A phenylalanine stands out from a helix of the target, a nucleotidyltransferase from Dyadobacter, with other aromatic rings beside it and acidic side chains around the edges. This is the site that an 89-residue helical minibinder is modelled to cover. Every structure and every verdict on binding here comes from computation, and none from experiment.

The target sequence: MKWLENYRAEIESLCSTYKVKTLYAFGSVLTANFTDESDIDLIVDFFDMEVEEYADNYFNFKFALQDLFGRQVDLLEERAKMNPLVRELVNLQKQPVLNHSILP

The starting binder: SEEELKKQRKKVKKIAKRIAKKARKKYGDKKYSSKAEKRGIEQLIIYLRFLLDYFDDVDPDDFEEILDILDDEGLNAAIKKAKEVLKKQ

Structure prediction before any mutation:
């Protein structure tokens, strides 16, 4: 999580631009195993919008984060179906990236 | 009917897999594929996924047209068509 805090202002700006409601981190970025070669694993939920806008915001947000971090971002959607075991493991480890006080 | 929608959805999913496979093969599996090409493939796949995830009655002819445009006009044209299909839903 400390690594992500270096980008807090930029992440908050991107979330505002693309109407991100919640953003969580999981995986190696939360651990001592995080390296310069590690992907960034995130879970996103957006405010409600029409599906065309949602698809554009998902795409643009993902690639804006990759440009910001200079590395691959694995961006999961909170609303997407996933293997229940995987969902449970992610939920046990995930940590919020956004503070609730910055929501629009 | 419910059976007819099930058949239609199965057909659309098969066409979507064909679009994704062709886009990756034609634009993604090359040593010199650009950053823009790789992102374009992912953008196309994202639009297809959202069509399948959010609408039960997507017309297979729309997906066939996306595939034809990918073959005949290229990746950017296929992306534009897929976005148009999303917008009209």
């Amino acid at each position: 999580m400390k690594w992500l805090e270096n980008y807090r202002a930029e992440i908050e700006s991107l979330c505002s631009t693309y109407k991100v409601k919640t953003l969580y981190a999981f995986g190696s970025v939360l651990t001592a195993n995080f390296t310069d070669e590690s992907d960034i694993d995130l879970i996103v939920d957006f405010f409600d919008m029409e599906v065309e806008e949602y698809a554009d915001n998902y795409f643009n947000f993902k690639f804006a984060l990759q440009d910001l971090f200079g590395r691959q971002v694995d961006l999961l959607e909170e609303r997407a179906k996933m293997n229940p075991l995987v969902r449970e493991l992610v939920n046990l480890q995930k940590q919020p990236v956004l503070n609730h006080s910055i929501l629009p | 009917s419910e059976e007819e929608l099930k058949k239609q959805r199965k057909k659309v999913k098969k066409i979507a897999k064909r679009i994704a496979k062709k886009a990756r093969k034609k634009y993604g599996d090359k040593k010199y594929s650009s950053k823009a090409e790789k992102r374009g493939i992912e953008q196309l796949i994202i639009y297809l996924r959202f069509l399948l995830d959010y609408f039960d009655d997507v017309d297979p002819d729309d997906f066939e047209e996306i595939l034809d445009i990918l073959d005949d006009e290229g990746l950017n044209a296929a992306i534009k068509k897929a976005k148009e299909v999303l917008k009209k839903q």

That phenylalanine is the target's Phe59. The binder's second helix lies across it and its neighbours, with Gln43, Ile46, Tyr47 and Phe50 in the middle and Lys35, Arg39, Glu42 and Arg49 forming salt bridges around them. The binder's fourth helix meets the target's Val51, Glu52 and Asp56. All swaps are in the binder, and each candidate is made from and compared with the best design so far, initially the starting binder.

What happens with Tyr47 to Arg, Phe55 to Gly and Asp57 to Lys? The modelled interface deteriorates sharply. Tyr47 originally rests on the target's Ala55 and hydrogen-bonds to its Asp56, while Phe55, in a loop, touches the target's Val51. Position 57 has no lasting contact. The candidate has no reliable pose, so its new contacts cannot be read.

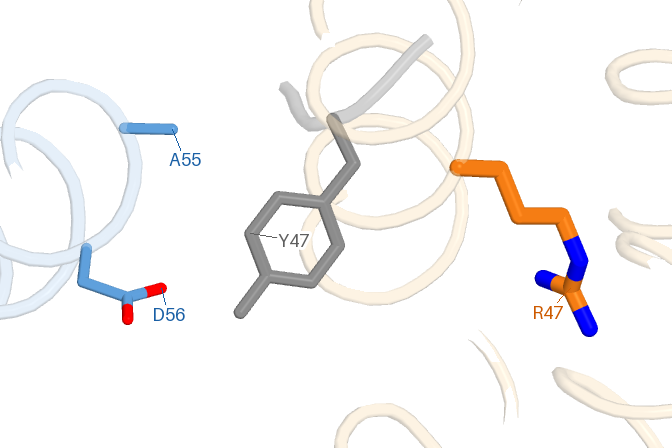
Tyr47 to Arg, overlaid on the earlier pose near the target's Ala55 and Asp56, with the old side chain gray, the new one orange and target residues blue. Here and below, any dashes link polar atoms that lie close in one sampled model; the discussion ignores those that don't recur across predictions.

How do Arg24 to Glu, Tyr47 to Arg and Lys83 to Arg fare? Again the modelled interface deteriorates badly, and the binder's placement is uncertain. Arg24 makes no steady contact, and arginine at 83 keeps the charge that pairs with the target's Asp56. Suspicion falls on the swap shared with the previous candidate, which removes the Tyr47 ring.

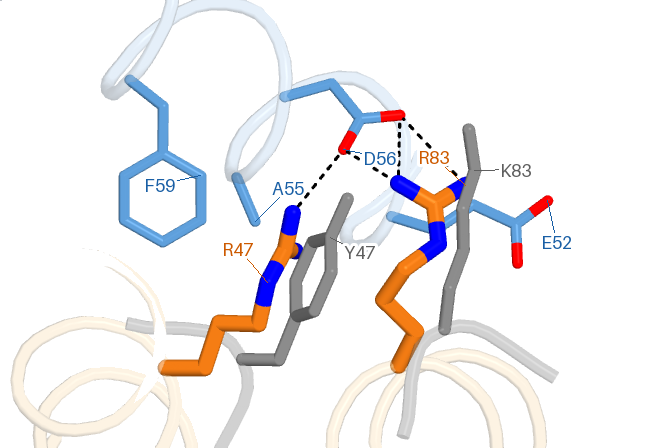
Tyr47 to Arg and Lys83 to Arg beside the target's Glu52, Ala55, Asp56 and Phe59.

And Tyr47 to Arg and Lys83 to Arg together with Asp71 to Glu? A large deterioration follows, with no dependable pose. Asp71, in the third helix, has no regular contact with the target, so the pair of arginines is the likelier cause.

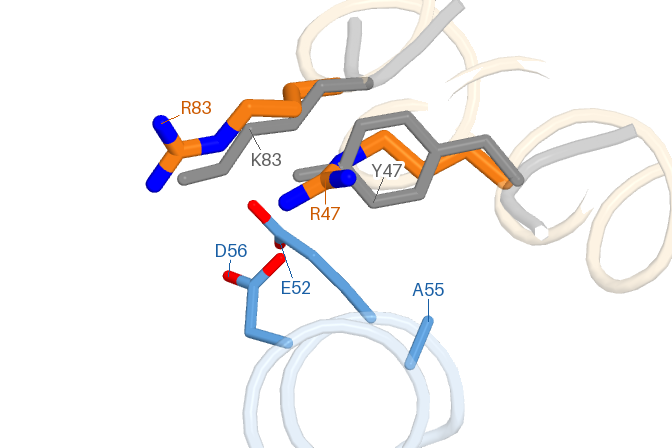
Tyr47 to Arg and Lys83 to Arg, overlaid on the earlier pose by the target's Glu52, Ala55 and Asp56.

What comes of Val12 to Ala, Tyr47 to Arg and Phe55 to Gly? The modelled interface deteriorates steeply. In a shifted pose, Arg47 forms a salt bridge with the target's Asp56 and leans on Phe59, but no longer covers Ala55. Gly55 gives up the target's Val51, the binder's Glu42 loses the target's Phe63, and position 12 stays out of contact. A new salt bridge apparently cannot make up for the lost packing.

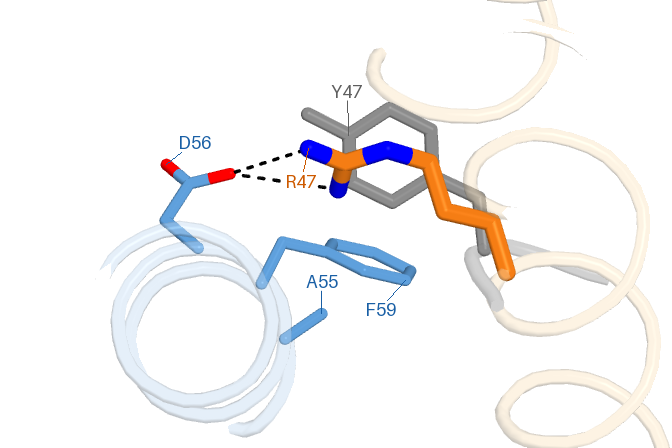
Tyr47 to Arg with the target's Ala55, Asp56 and Phe59.

What about Phe55 to Trp, Leu86 to Phe and Lys87 to Met? The modelled interface deteriorates greatly, leaving no trustworthy pose. The original residues gather around the target's Val51 and Glu52. Larger rings may crowd this corner, and methionine removes a positive charge next to an acid.

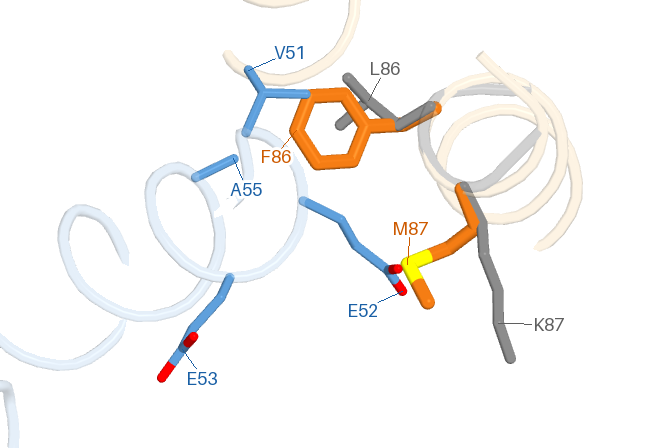
Leu86 to Phe and Lys87 to Met, overlaid on the earlier pose near the target's Val51, Glu52 and Ala55.

Where do Arg39 to Gln, Ile46 to Val and Tyr47 to Ile lead? They bring a severe deterioration and an unresolved pose. Glutamine lacks the charge with which Arg39 pairs with the target's Asp67. Valine offers less surface than Ile46 to the target's Tyr58 and Phe59, and isoleucine at 47 has no hydroxyl for Asp56. Any of these could matter.

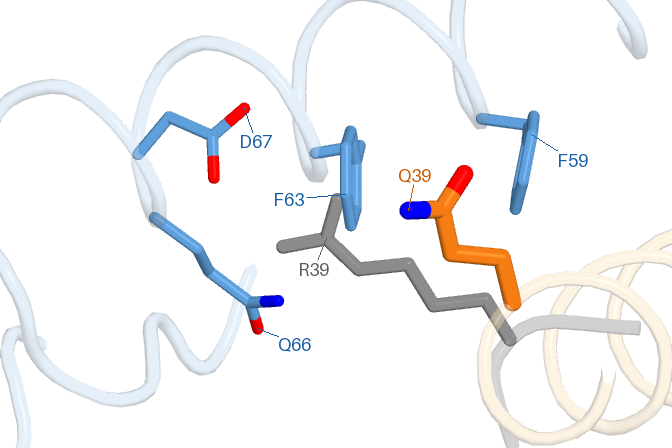
Arg39 to Gln near the target's Phe59, Phe63, Gln66 and Asp67.

How does the design respond to Arg39 to Phe, Arg49 to His and Tyr54 to Thr? Its modelled interface deteriorates sharply, and no credible pose emerges. The two arginines form salt bridges with the target's Asp67 and Glu77, which neither phenylalanine nor a mostly neutral histidine is likely to replace. Threonine also removes the ring that lies against the target's Val51 and Tyr54.

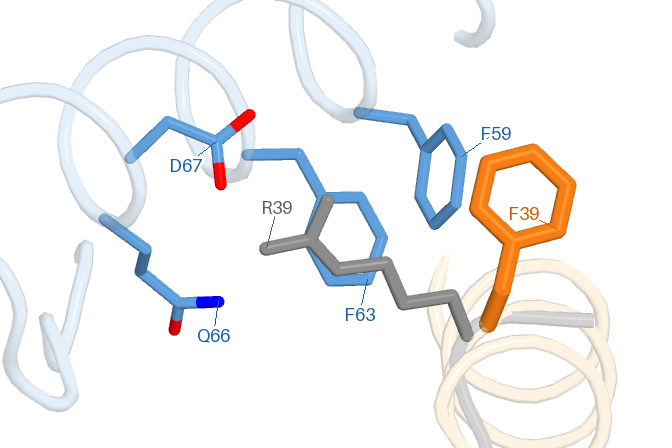
Arg39 to Phe near the target's Phe59, Phe63, Gln66 and Asp67.

What follows from Tyr47 to Phe, Phe50 to Leu and Lys87 to Arg? Although these swaps are conservative, the modelled interface deteriorates heavily, without a reliable pose. Phe50 sits among the target's Val51, Tyr54, Ala55, Tyr58 and Glu77, a space that leucine may fill poorly. Phenylalanine at 47 keeps the ring but cannot hydrogen-bond to the target's Asp56.

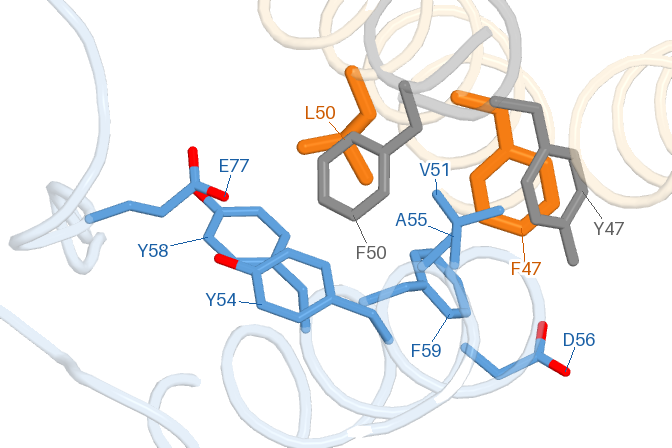
Phe50 to Leu and Tyr47 to Phe with the target's Tyr54, Ala55, Asp56 and Tyr58.

What do Glu42 to Val, Leu86 to Ile and Lys87 to Arg do? The deterioration is large. Val42 still touches the target's Phe63 but loses the salt bridge to Lys62. Ile86 keeps the target's Val51 and Glu52, and Arg87 even adds a salt bridge to Glu52. These contacts hardly explain so big a drop, though valine and isoleucine, branched close to the backbone, generally suit helices less well than the residues they replace.

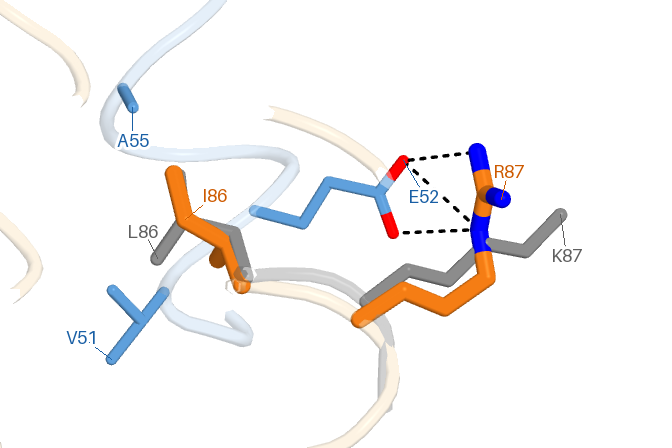
Leu86 to Ile and Lys87 to Arg beside the target's Val51, Glu52 and Ala55.

How about Ile45 to Met, Ile79 to Met and Lys83 to Arg? The modelled interface improves, and this candidate becomes the best design so far. Arg83 keeps the lysine's contact with the target's Glu52 and its salt bridge to Asp56, and now packs against Asp56 too. The binder's Tyr54 trades contact with the target's Val51 for a hydrogen bond to Glu77. Arginine's broad charged end plausibly suits this acidic edge, but the methionines, though neither touches the target steadily, may help by adjusting the binder's own packing. The result also points to Arg47 as the likelier problem in the earlier candidates containing Arg83.

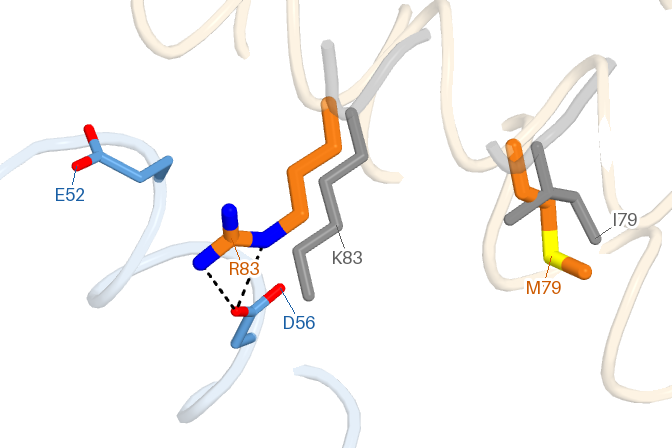
Lys83 to Arg and Ile79 to Met, with the target's Glu52 and Asp56.

From this design, what do Val12 to Ala, Tyr47 to Arg and Ile66 to Val give? The modelled interface deteriorates drastically and the pose becomes uncertain. Of the replaced residues, only Tyr47 contacts the target, although trimming the other two could loosen the binder's fold.

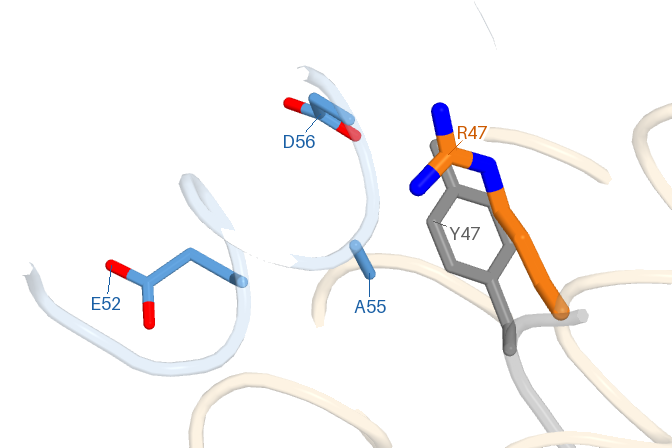
Tyr47 to Arg, overlaid on the earlier pose by the target's Glu52, Ala55 and Asp56.

What if the swaps are Leu5 to Ile, Lys11 to Glu and Tyr47 to Arg? Once more there is a large deterioration and no convincing pose. Leu5 and Lys11 lie in the first helix, without steady target contacts. The same result amid such varied companion swaps strongly suggests that arginine is a poor substitute for Tyr47.

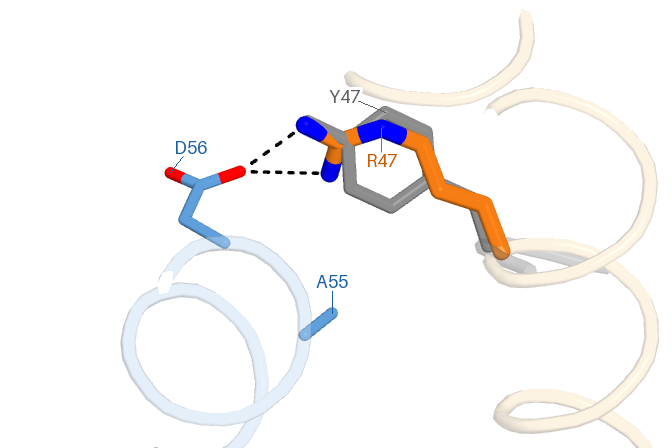
Tyr47 to Arg beside the target's Ala55 and Asp56.

How do Glu42 to Asp, Tyr47 to Ile and Phe55 to Arg turn out? The modelled interface deteriorates severely, with no settled placement. The shorter aspartate may not reach the target's Lys62, isoleucine cannot supply the hydrogen bond to Asp56, and arginine brings a charge to the nonpolar Val51. Their effects cannot be separated.

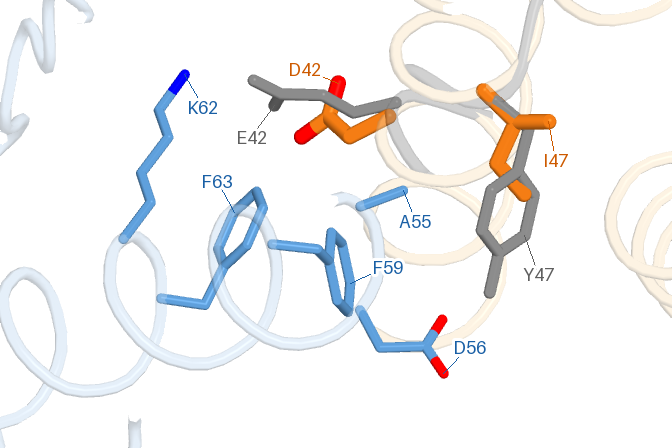
Glu42 to Asp and Tyr47 to Ile, overlaid on the earlier pose near the target's Ala55, Asp56, Lys62 and Phe63.

What results from Glu42 to Val, Tyr47 to Thr and Phe50 to Tyr? The modelled interface deteriorates by a wide margin, and the pose is unreliable. Valine cannot pair with the target's Lys62. Threonine has a hydroxyl but probably lacks the reach to the target's Asp56, while tyrosine at 50 adds a polar group to a closely packed spot.

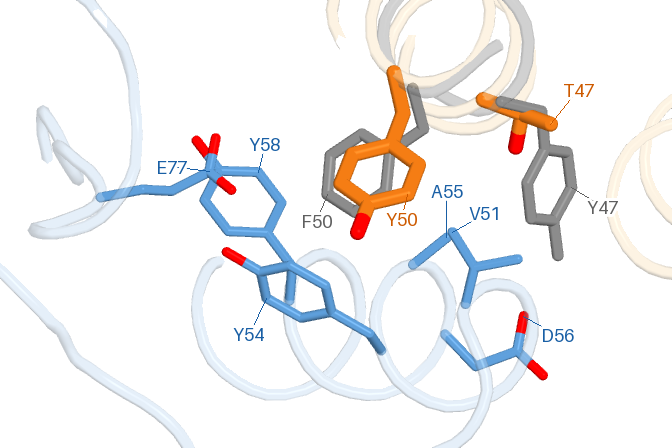
Phe50 to Tyr and Tyr47 to Thr, overlaid on the earlier pose among the target's Tyr54, Ala55, Asp56 and Tyr58.

And Arg49 to Ile, Leu86 to Val and Lys87 to Asp? The modelled interface deteriorates sharply as the binder adopts a different pose. Position 49 exchanges its salt bridge to the target's Glu77 for packing against Tyr54, Ala55, Tyr58 and Phe59. Val86 moves from the target's Val51 and Glu52 to its Leu89, and Asp87 has no steady partner. Losing one charge pair and placing an acid near the target's Glu52 may disfavor the original arrangement.

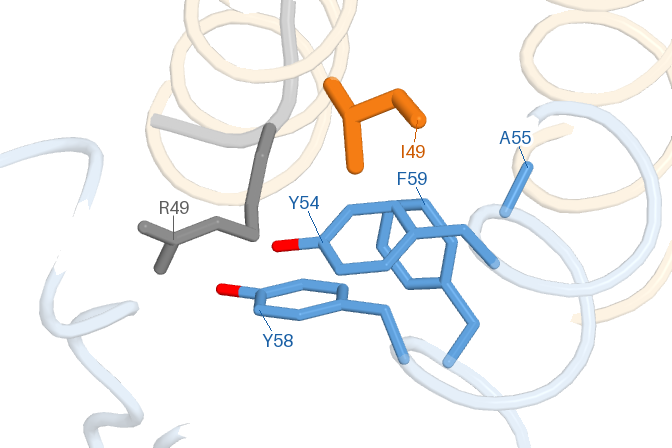
Arg49 to Ile with the target's Tyr54, Ala55, Tyr58 and Phe59, the old binder overlaid on the new pose.

What is the effect of Arg39 to Leu, Tyr47 to Phe and Phe50 to Tyr? It is another large deterioration, with no dependable pose. Both central rings remain, but the hydroxyl leaves the position where it bonds to the target's Asp56 and appears in the packed cluster at 50. Leucine also removes the charge facing the target's Asp67, so the rings cannot take all the blame.

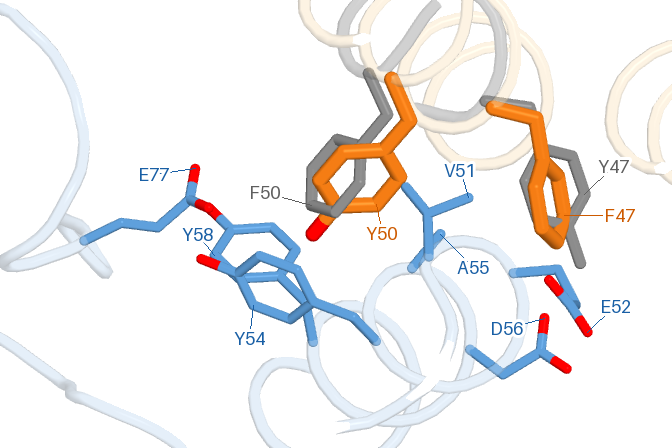
Phe50 to Tyr and Tyr47 to Phe, overlaid on the earlier pose among the target's Tyr54, Ala55, Asp56 and Tyr58.

What happens with Gln8 to Asn, Lys30 to Pro and Gln43 to Arg? The modelled interface improves, making this the best design so far. Arg43 packs against the target's Phe59 as the glutamine does, and adds a salt bridge to Asp56 and a hydrogen bond to Asn60. The binder's Arg39 now reaches the target's Phe59, and Ile46 reaches its Ala55. Arginine seems well matched to a ring bordered by polar groups, yet Asn8 and the loop residue Pro30, neither in steady contact, could contribute indirectly.

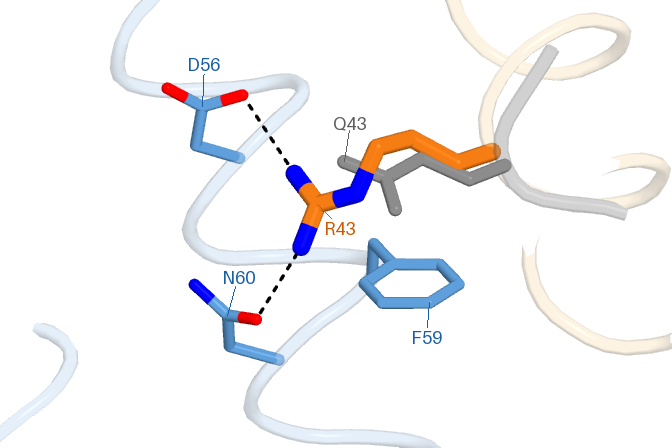
Gln43 to Arg with the target's Asp56, Phe59 and Asn60.

How do Arg43 to Gln, Phe55 to Gly and Asp72 to Glu compare? The modelled interface holds about level, and the best design so far is retained. Gln43 keeps only the target's Phe59, the contacts just gained by Arg39 and Ile46 disappear, and Gly55 leaves the target's Val51. Position 72 remains out of contact. The contacts do not explain the tie, which cautions against crediting Arg43 alone and suggests that Phe55 is dispensable here.

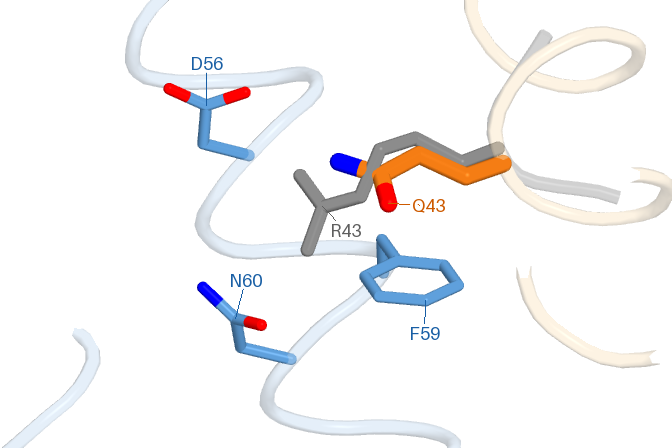
Arg43 to Gln with the target's Asp56, Phe59 and Asn60.

What about Lys13 to Ala, Lys38 to Arg and the binder's own Asp56 to Leu? The modelled interface deteriorates plainly, though less than with the earlier setbacks. None of these positions holds a target contact before or after. An effect on the binder's shape, perhaps through the loop containing position 56, is possible but unproven.

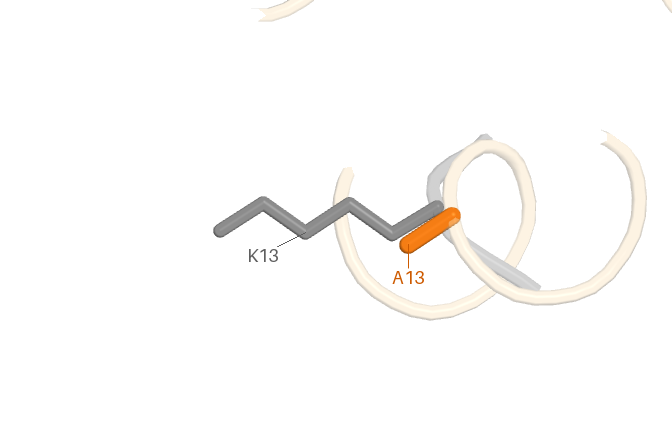
Lys13 to Ala, with no target residue close enough to be drawn.

The best design overall carries forward Ile45 to Met, Ile79 to Met and Lys83 to Arg, followed by Gln8 to Asn, Lys30 to Pro and Gln43 to Arg. Its interface is confidently predicted and improves on the starting model.

Its sequence: SEEELKKNRKKVKKIAKRIAKKARKKYGDPKYSSKAEKRGIERLMIYLRFLLDYFDDVDPDDFEEILDILDDEGLNAAMKKAREVLKKQ

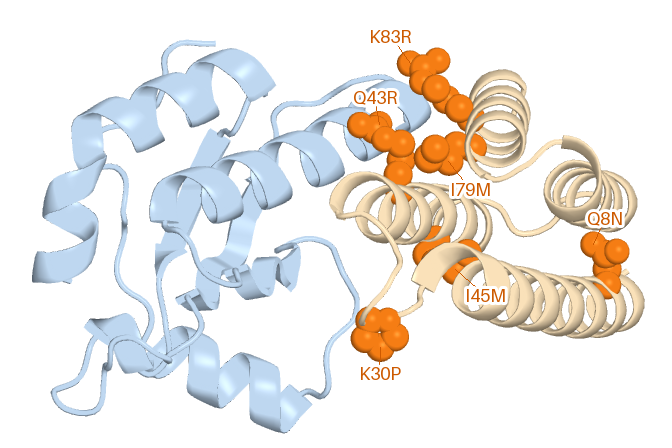
The whole final complex, with the target pale blue, the binder pale orange and side chains that differ from the start as orange spheres.

For this target, the predictions favor a helix with a nonpolar and aromatic centre. On the binder, Ile46 covers the target's Ala55, Tyr58 and Phe59, and Phe50 fits among its Tyr54, Ala55, Tyr58 and Glu77. Tyr47 supplies both a ring for the target's Ala55 and a hydroxyl for its Asp56. Every candidate that replaces Tyr47 or Phe50 fares far worse, although always in the company of other swaps.

Around that centre, the predictions favor long, positive side chains facing the target's acids: Lys35 and Arg39 for Asp67, Arg49 for Glu77, Arg83 for Asp56 and Lys87 beside Glu52. Arginine at 43 adds contacts, but a candidate with glutamine there does about as well. Leu86 against the target's Val51 and Glu42 against its Phe63 are worth keeping, whereas the ring at binder position 55 looks optional. The models argue against trading the central rings for charged or smaller side chains, stripping positive charge from the rim, and assuming that an extra salt bridge guarantees a better interface.